The starting design was an antibody Fv against a ferredoxin from Bacteroidota. Both the complex structures and the effects on binding described here were computed, not measured.

Target sequence: MRKLEMRKKVILFCDGNKCSKDNKNNRKMFRGLIKQTEMKGEVEIIKTQCTDNCKCAPVVGFQPDNVWYGEVSEKKIPQLFEEHVAHAKLLNHDNSQ

Starting design: VH: EVKLVESGGGLVKPGGSLKLSCAASGFDFSNAEMSWVRQTPEKRLEWVVSIIGDVNFDYLDSVKGRFTVSRDNARNILYLQMTSLRSEDTAMYFCARILFRSSRNLYYMYVWGAGTSVTVSS VL: DVLMTQTPLSLPVSLGDQASISCRSSQTLLSDFGNTYLDWFLQKPGQSPKLLIYKASNRASGVPDRFSGSGSGTDFTLKISRVEAEDLGVYYCFQRLHDPRTFGGGTKLEIK

Structure prediction before any mutation:
Amino acid sequence: MRKLEMRKKVILFCDGNKCSKDNKNNRKMFRGLIKQTEMKGEVEIIKTQCTDNCKCAPVVGFQPDNVWYGEVSEKKIPQLFEEHVAHAKLLNHDNSQ
Amino acid sequence: EVKLVESGGGLVKPGGSLKLSCAASGFDFSNAEMSWVRQTPEKRLEWVVSIIGDVNFDYLDSVKGRFTVSRDNARNILYLQMTSLRSEDTAMYFCARILFRSSRNLYYMYVWGAGTSVTVSS
Amino acid sequence: DVLMTQTPLSLPVSLGDQASISCRSSQTLLSDFGNTYLDWFLQKPGQSPKLLIYKASNRASGVPDRFSGSGSGTDFTLKISRVEAEDLGVYYCFQRLHDPRTFGGGTKLEIK
């Protein structure tokens, strides 16, 4: 058994039948933001099987904080990135004296 | 150096069309969030539309169905196609961008172009 | 839509004075995760707007430390400790927590 070194921040996208189309664009937008901020080495993007929340599609989750959203619209992606992906980085930068 | 330069504004009659351009340089344009923001003659600022990659979103309700944002990633140009123009669309149009810059120290800034003027008048 | 109310509409000052600009939002700009989504911009005469302060209190890159932002919830203040000629222009607050994103009406900082 070998322990893997995984990135600490994970964005989980439901890839079930009702989520997959809408989450395609959401993943694109997150990948763009990750690239723009040079966070590729710090964030994992993972697709999941159906989470049984299909009526709330599309579903996106964030780890390690275990925060999940349904009905994620594209207009919310920049805010979700700032809240759950970039926030700790900006705080560390702002407090570095 | 990040730089945004708008062009394509002018005088047009109501019901007319214009296509604005924003030439971008100094960053990875293809993955960046880009926006159009306008300033009315009364100096009010309005957020018109956003785009990340090839996904556009957040159209101002009053322009929805009349304005279309698009981009040419090969040439690093953002476009705003405006149709069915009305007098209330008269404004200075800016392209704008939120940048996170990094060398393991992320920080946050907006970059705006100088703007291009659109006047809709009979 | 979230209404952003700035006061005063015009603020005449002498160079070297302290200046204080207020912004009030019709809804809280504090997220459930403790972030405040209120930014300040300065538009100098003949120029496009430029970011001064993001998330209520953080100075953007290159902004002098005579600028400071404060507040949370619905009430926000931008202070300039010693006004210089390059500080003149129109100041806008901006919220990006609620859809649609909205600006305040602006405050013109001008010489007496």
């Amino acid at each position: 058994m070998r322990k893997l070194e995984m990135r600490k921040k994970v964005i989980l996208f439901c890839d079930g039948n009702k989520c997959s189309k809408d989450n395609k664009n959401n993943r694109k937008m997150f990948r763009g933001l990750i690239k723009q901020t040079e966070m590729k080495g710090e964030v994992e993007i993972i697709k999941t099987q159906c989470t049984d929340n299909c009526k709330c599609a599309p579903v996106v989750g964030f780890q390690p904080d275990n925060v999940w959203y349904g009905e994620v619209s594209e207009k919310k992606i920049p805010q979700l990135f700032e809240e759950h992906v970039a926030h700790a980085k900006l705080l560390n930068h702002d407090n570095s004296q | 150096e990040v730089k945004l330069v708008e062009s394509g504004g002018g005088l047009v009659k109501p019901g007319g069309s214009l296509k604005l351009s924003c030439a971008a340089s100094g960053f990875d344009f293809s993955n960046a969030e880009m926006s159009w923001v306008r300033q009315t003659p009364e100096k009010r600022l309005e957020w018109v539309v956003s785009i990340i990659g090839d996904v556009n979103f957040d159209y101002l309700d009053s322009v929805k169905g009349r304005f279309t944002v698009s981009r040419d990633n090969a040439r690093n140009i953002l476009y705003l196609q405006m149709t069915s123009l009305r007098s209330e669309d008269t404004a200075m149009y800016f392209c704008a961008r939120i940048l996170f810059r990094s060398s393991r120290n992320l920080y946050y800034m907006y970059v705006w172009g100088a703007g291009t003027s659109v006047t809709v008048s009979s | 839509d979230v209404l952003m109310t700035q006061t005063p509409l015009s603020l005449p000052v002498s160079l070297g004075d302290q200046a204080s600009i207020s912004c009030r939002s019709s809804q809280t700009l504090l997220s459930d995760f403790g972030n405040t989504y209120l930014d300040w911009f300065l538009q100098k005469p003949g120029q496009s707007p430029k970011l001064l302060i993001y998330k209520a209190s953080n100075r953007a890159s290159g902004v002098p430390d005579r600028f400071s932002g404060s507040g949370s919830g619905t009430d926000f203040t931008l202070k300039i400790s010693r006004v210089e000629a390059e500080d003149l222009g129109v100041y806008y607050c901006f919220q990006r927590l609620h859809d649609p994103r909205t600006f305040g009406g602006g405050t013109k900082l001008e010489i007496k």

Residues are numbered sequentially along each chain. The antibody lay across a mostly helical surface. Heavy-chain I52, V55 and F57, in CDR-H2, covered a hydrophobic patch formed by target M29, L33 and P78, while heavy-chain D54 made a salt bridge with target K28. CDR-H3 reached target Q36 and T37. Light-chain K55 and R96 paired with target E82, and light-chain S31, N35 and Y37 hydrogen-bonded to target E83.

The first round tried heavy-chain D54Y, which was predicted to be harmful. The aspartate had paired with target K28, and with tyrosine in its place the antibody could not be positioned reliably. A bulky, neutral ring cannot form that salt bridge, which probably explained the setback.

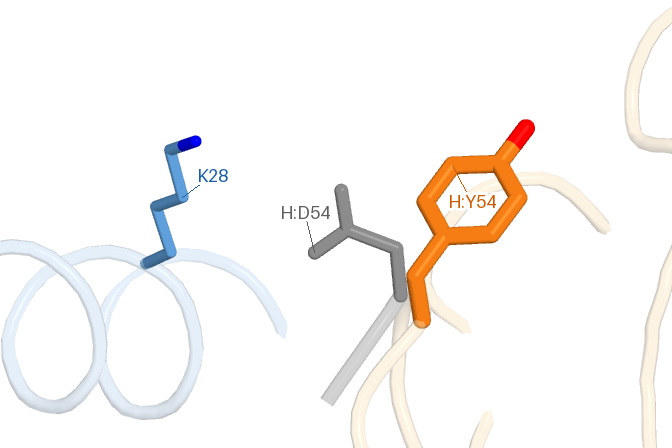
Heavy-chain D54Y beside target K28, with the old side chain in gray, the new one in orange and the target in blue. Only one of the repeated predictions is pictured each time, with dashes for its possible hydrogen bonds; a bond that most other predictions lack is treated as absent in the text.

Round two combined heavy-chain S102R, L106F and Y108F, and predicted affinity was essentially unchanged. R102 formed a salt bridge with target E42, and F106 exchanged target K89 for the less polar M39, A86 and A88. Either ring at heavy-chain position 108 only grazed target E82. The added contacts brought no evident benefit, so the starting design was retained.

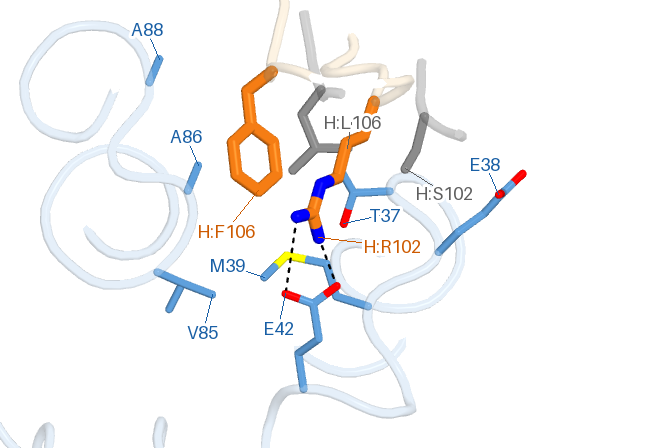
Heavy-chain L106F and S102R with target T37, M39, E42, A86 and A88.

In round three, heavy-chain D54N, F57Y and R104K underperformed in silico. No dependable pose emerged. Asparagine is about the size of aspartate but uncharged, so losing the pairing with target K28 was again a plausible cause, although the other substitutions could have contributed.

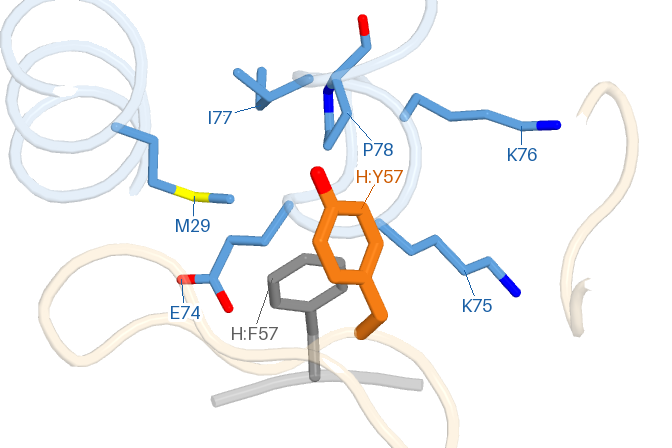
Heavy-chain F57Y, overlaid on the earlier design's pose, near target M29, E74, K75 and P78.

Heavy-chain F57Y returned in round four with heavy-chain N31F and S102A, a set predicted to be harmless. Y57 kept target K75 but lost M29, E74 and P78. Meanwhile F31 reached target K28, A102 met target M39 and A86, and heavy-chain D28 gained a salt bridge with target K35. Gains and losses may have cancelled, and the set was not adopted.

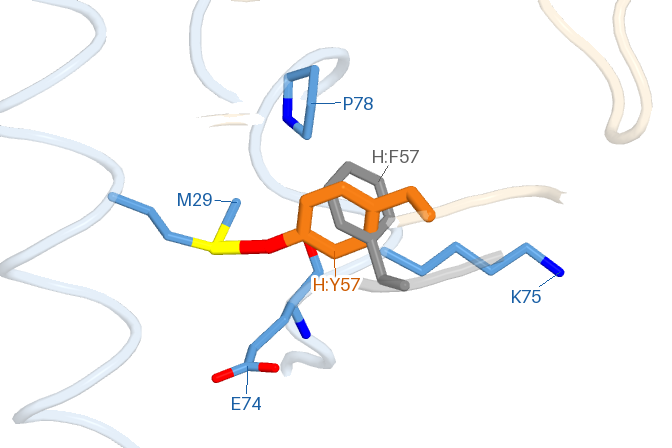
Heavy-chain F57Y among target M29, E74, K75 and P78.

Round five made one substitution, heavy-chain E33Y, and predicted affinity increased. The glutamate had only brushed target Q36 and P78. Tyrosine rested against target L33 and P78, and its backbone hydrogen-bonded to Q36. An aromatic ring presumably suited this hydrophobic patch better than a carboxylate, which is costly to remove from water. This became the best design so far.

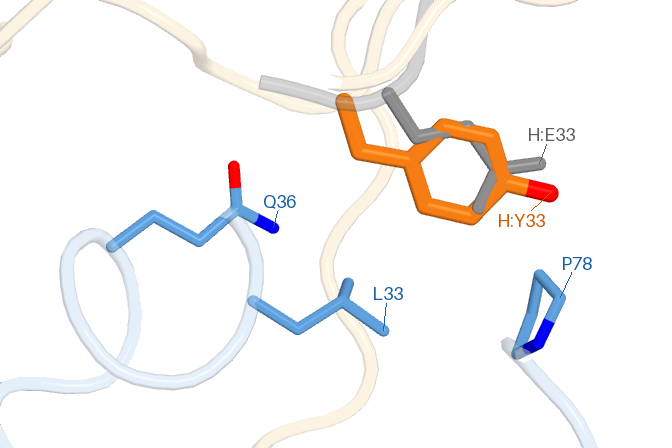
Heavy-chain E33Y with target L33, Q36 and P78.

On that background, heavy-chain R104Y made little difference to the calculation in round six. Arginine had skimmed the target's tail, including L90 and D94, and tyrosine merely skimmed target K89. Neither was firmly engaged, and arginine stayed.

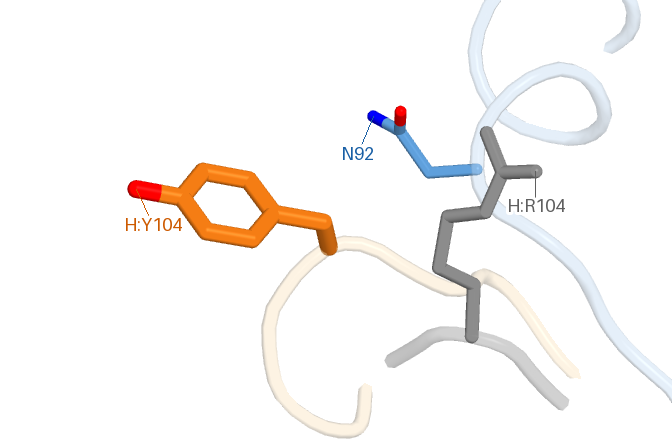
Heavy-chain R104Y near target N92, with the old binder overlaid on the new pose.

Round seven introduced heavy-chain N56P, L99R and R101P with light-chain F33R, and the variant was predicted to bind more tightly. Light-chain F33 had lain against target V67, Y69, E83 and H84. Arginine kept the latter two and added a salt bridge with target D65, a plausible fit for this acidic region. The three heavy-chain positions stayed peripheral, though neighboring S102 and R104 gained contact with target T37 and E38. Light-chain N35 lost its hydrogen bond to target E83. No substitution could be credited alone, and all four were carried forward.

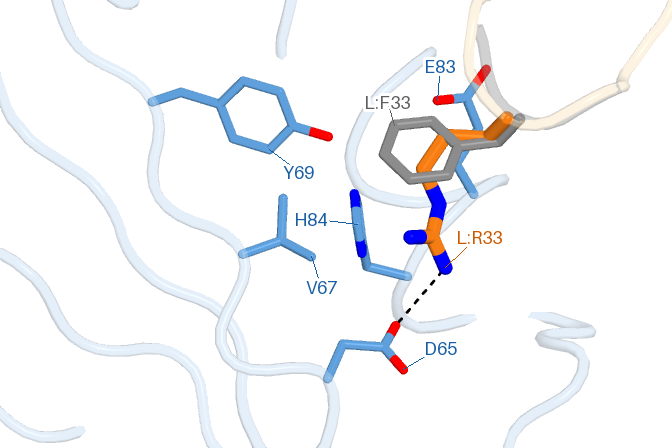
Light-chain F33R with target D65, V67, Y69, E83 and H84.

Heavy-chain D58N and P101R with light-chain L97V, in round eight, were disfavored by the calculation. V97 gained a backbone hydrogen bond to target K76, but the restored R101 found no stable partner, and heavy-chain S102 lost target T37. Proline may have held CDR-H3 in a useful shape, although the mixed contact changes gave no clear answer. The set was dropped.

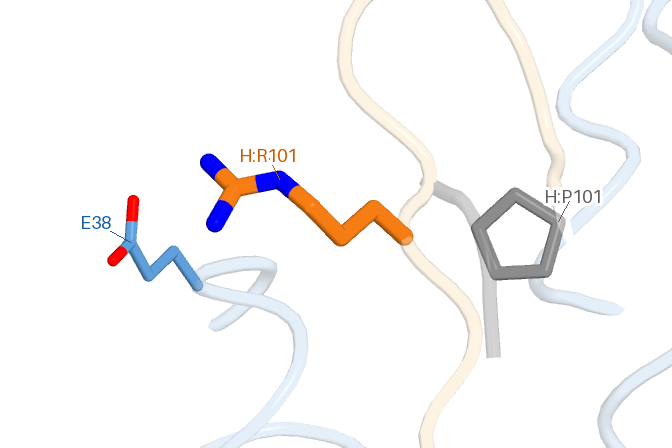
Heavy-chain P101R and target E38.

Round nine tested heavy-chain F57P and F100Y with light-chain Y37L, and predicted affinity decreased sharply. The variant had no trustworthy pose, leaving only the old contacts as clues. F57 had covered target M29 and P78, F100 had nestled against target L33, P78 and F81, and Y37 had hydrogen-bonded to target E83. Removing two rings and adding a hydroxyl in hydrophobic surroundings may have disturbed several anchors at once.

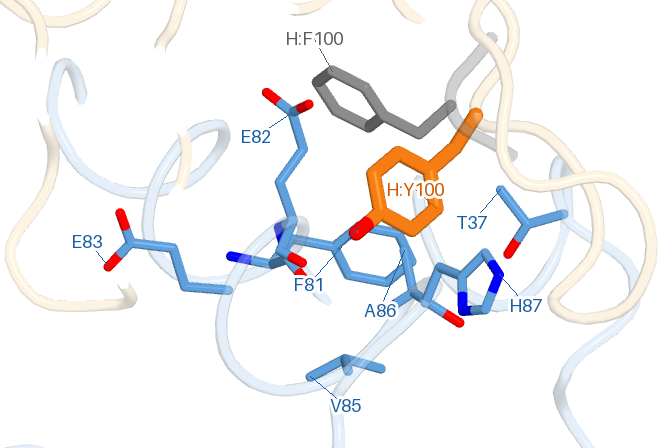
Heavy-chain F100Y, overlaid on the earlier design's pose, near target T37, F81, E82 and A86.

In round ten, heavy-chain Y33H, I52H and L106V with light-chain R96K were predicted to be very harmful. Again the complex could not be modelled with confidence. The more polar histidines probably served the patch around target L33 poorly, and the shorter lysine might not have preserved the salt bridge with target E82.

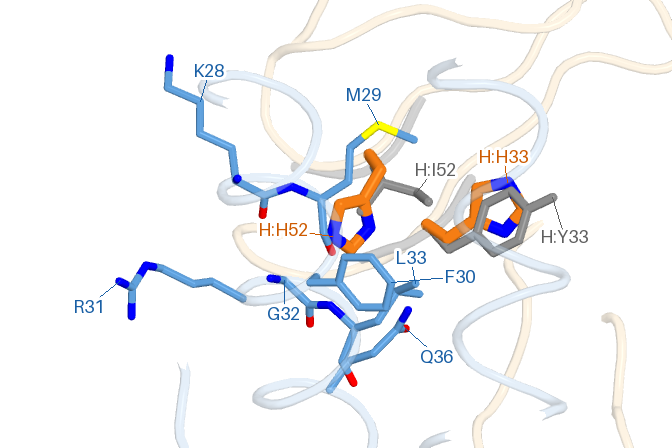
Heavy-chain I52H and Y33H, overlaid on the earlier design's pose, near target M29, G32, L33 and Q36.

Round eleven brought heavy-chain V55Y, S102Q and L106N with light-chain R33T, and greatly underperformed the best design so far in silico. T33 hydrogen-bonded to target E83 but gave up the salt bridge with D65. Q102 lost serine's hydrogen bond to the target T37 backbone, and Y55 lost target N25. The pairing of heavy-chain D54 with target K28 also vanished. These polar losses together offered a likely explanation.

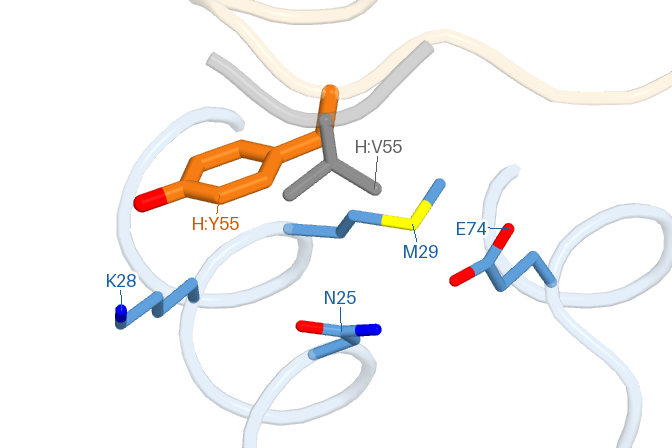
Heavy-chain V55Y with target N25, K28, M29 and E74.

Heavy-chain Y33W, I52V and L106H with light-chain D99S left predicted affinity about level in round twelve. W33 retained target P78 and the backbone hydrogen bond to Q36, while V52 still covered target M29 and L33. H106 had no lasting contact, and S99 stayed against target K75. The hydrophobic patch seemed to tolerate changes in size when the chemistry was preserved. None of these was kept.

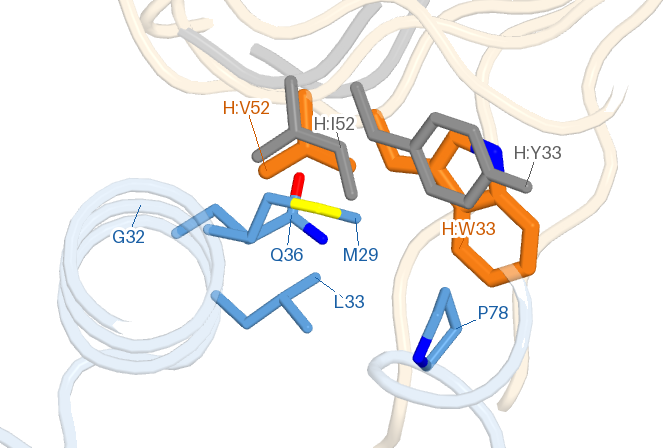
Heavy-chain I52V and Y33W with target M29, G32, L33, Q36 and P78.

Round thirteen joined heavy-chain V55P to light-chain S31P and Y37L, giving a variant predicted to bind far more weakly. Its placement was uncertain. S31 and Y37 had both hydrogen-bonded to target E83, which neither new side chain could do, and the prolines may also have distorted their loops.

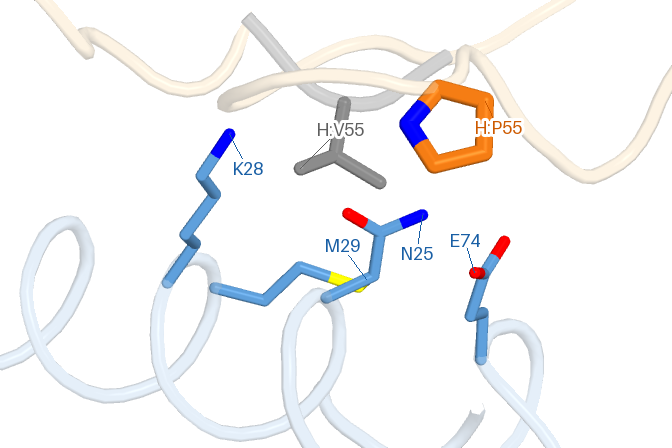
Heavy-chain V55P, overlaid on the earlier design's pose, near target N25, K28, M29 and E74.

Light-chain N35T, in round fourteen, was predicted to be harmless. Asparagine was only loosely touching target E83 at this stage, as was the similarly small, polar threonine. The substitution was not retained.

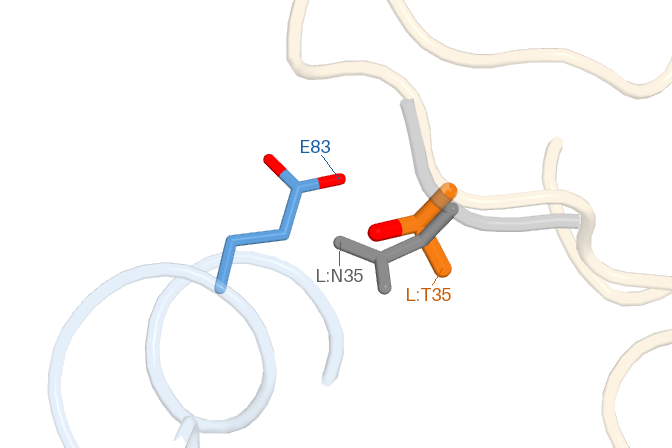
Light-chain N35T beside target E83.

In round fifteen, heavy-chain G53E, S103R and L106H outperformed the best design so far in silico. Where glycine had made no consistent contact, E53 leaned on target K28 and G32. R103 replaced a hydrogen bond to target E42 with a salt bridge and reached H87, though it approached the like charge of target K89. H106 remained marginal, and heavy-chain N31 lost target G32 and K35. Better charge matching plausibly outweighed the costs, but the effects were not separated. All three were carried forward.

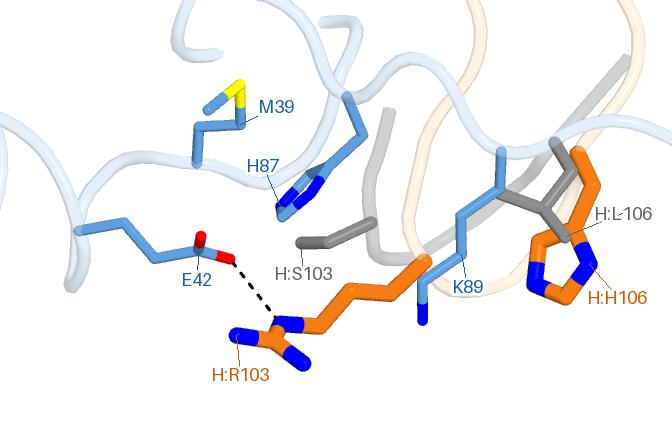
Heavy-chain S103R and L106H with target M39, E42, H87 and K89.

Round sixteen tested light-chain D99S alone, and the calculation neither favored nor disfavored it. Serine kept contact with target K75 but lost the salt bridge with K76, and light-chain R33 and N35 lost hydrogen bonds to target E83. Those interactions were apparently dispensable here, but without a gain, aspartate stayed.

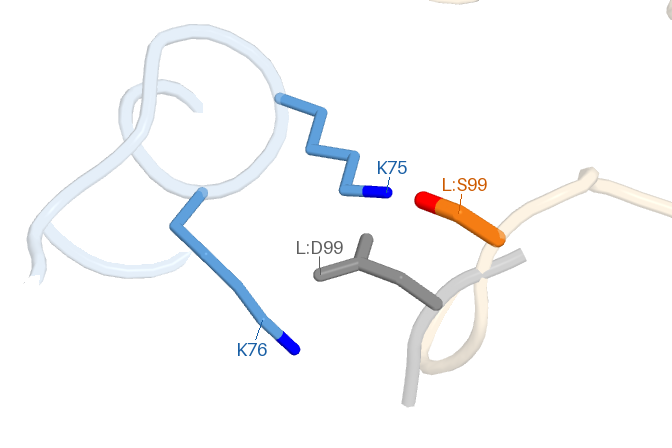
Light-chain D99S with target K75 and K76.

The overall best design came from round fifteen and carried heavy-chain E33Y, G53E, N56P, L99R, R101P, S103R and L106H, plus light-chain F33R. It was predicted to bind far more tightly than the start, with moderate confidence in the modelled interface.

Final design: VH: EVKLVESGGGLVKPGGSLKLSCAASGFDFSNAYMSWVRQTPEKRLEWVVSIIEDVPFDYLDSVKGRFTVSRDNARNILYLQMTSLRSEDTAMYFCARIRFPSRRNHYYMYVWGAGTSVTVSS VL: DVLMTQTPLSLPVSLGDQASISCRSSQTLLSDRGNTYLDWFLQKPGQSPKLLIYKASNRASGVPDRFSGSGSGTDFTLKISRVEAEDLGVYYCFQRLHDPRTFGGGTKLEIK

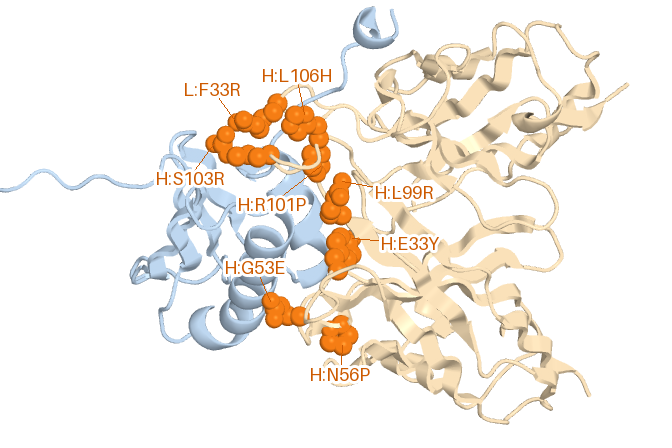
The final complex, with the target in pale blue, the binder in pale orange and side chains differing from the start as orange spheres.

Against this target, the predictions favored a hydrophobic center bordered by matched charges. Aromatic residues at heavy-chain 33, 57 and 100 and aliphatic ones at 52 and 55 covered target M29, L33, P78 and F81, with heavy-chain E33Y the only gain isolated to one substitution. Acidic heavy-chain 53 and 54 faced target K28, while arginines at heavy-chain 103 and 104 and light-chain 33 met target E42, E38 and D65, respectively. Basic light-chain 55 and 96 held target E82, and hydroxyls at light-chain 31 and 37 held target E83.

Light-chain 35 and 99 and heavy-chain 106 left room for variation. The calculation disfavored variants that removed the charge at heavy-chain 54, put histidine or proline into the hydrophobic center, or stripped the hydroxyls facing target E83, although most of those warnings came from substitutions tested in combination.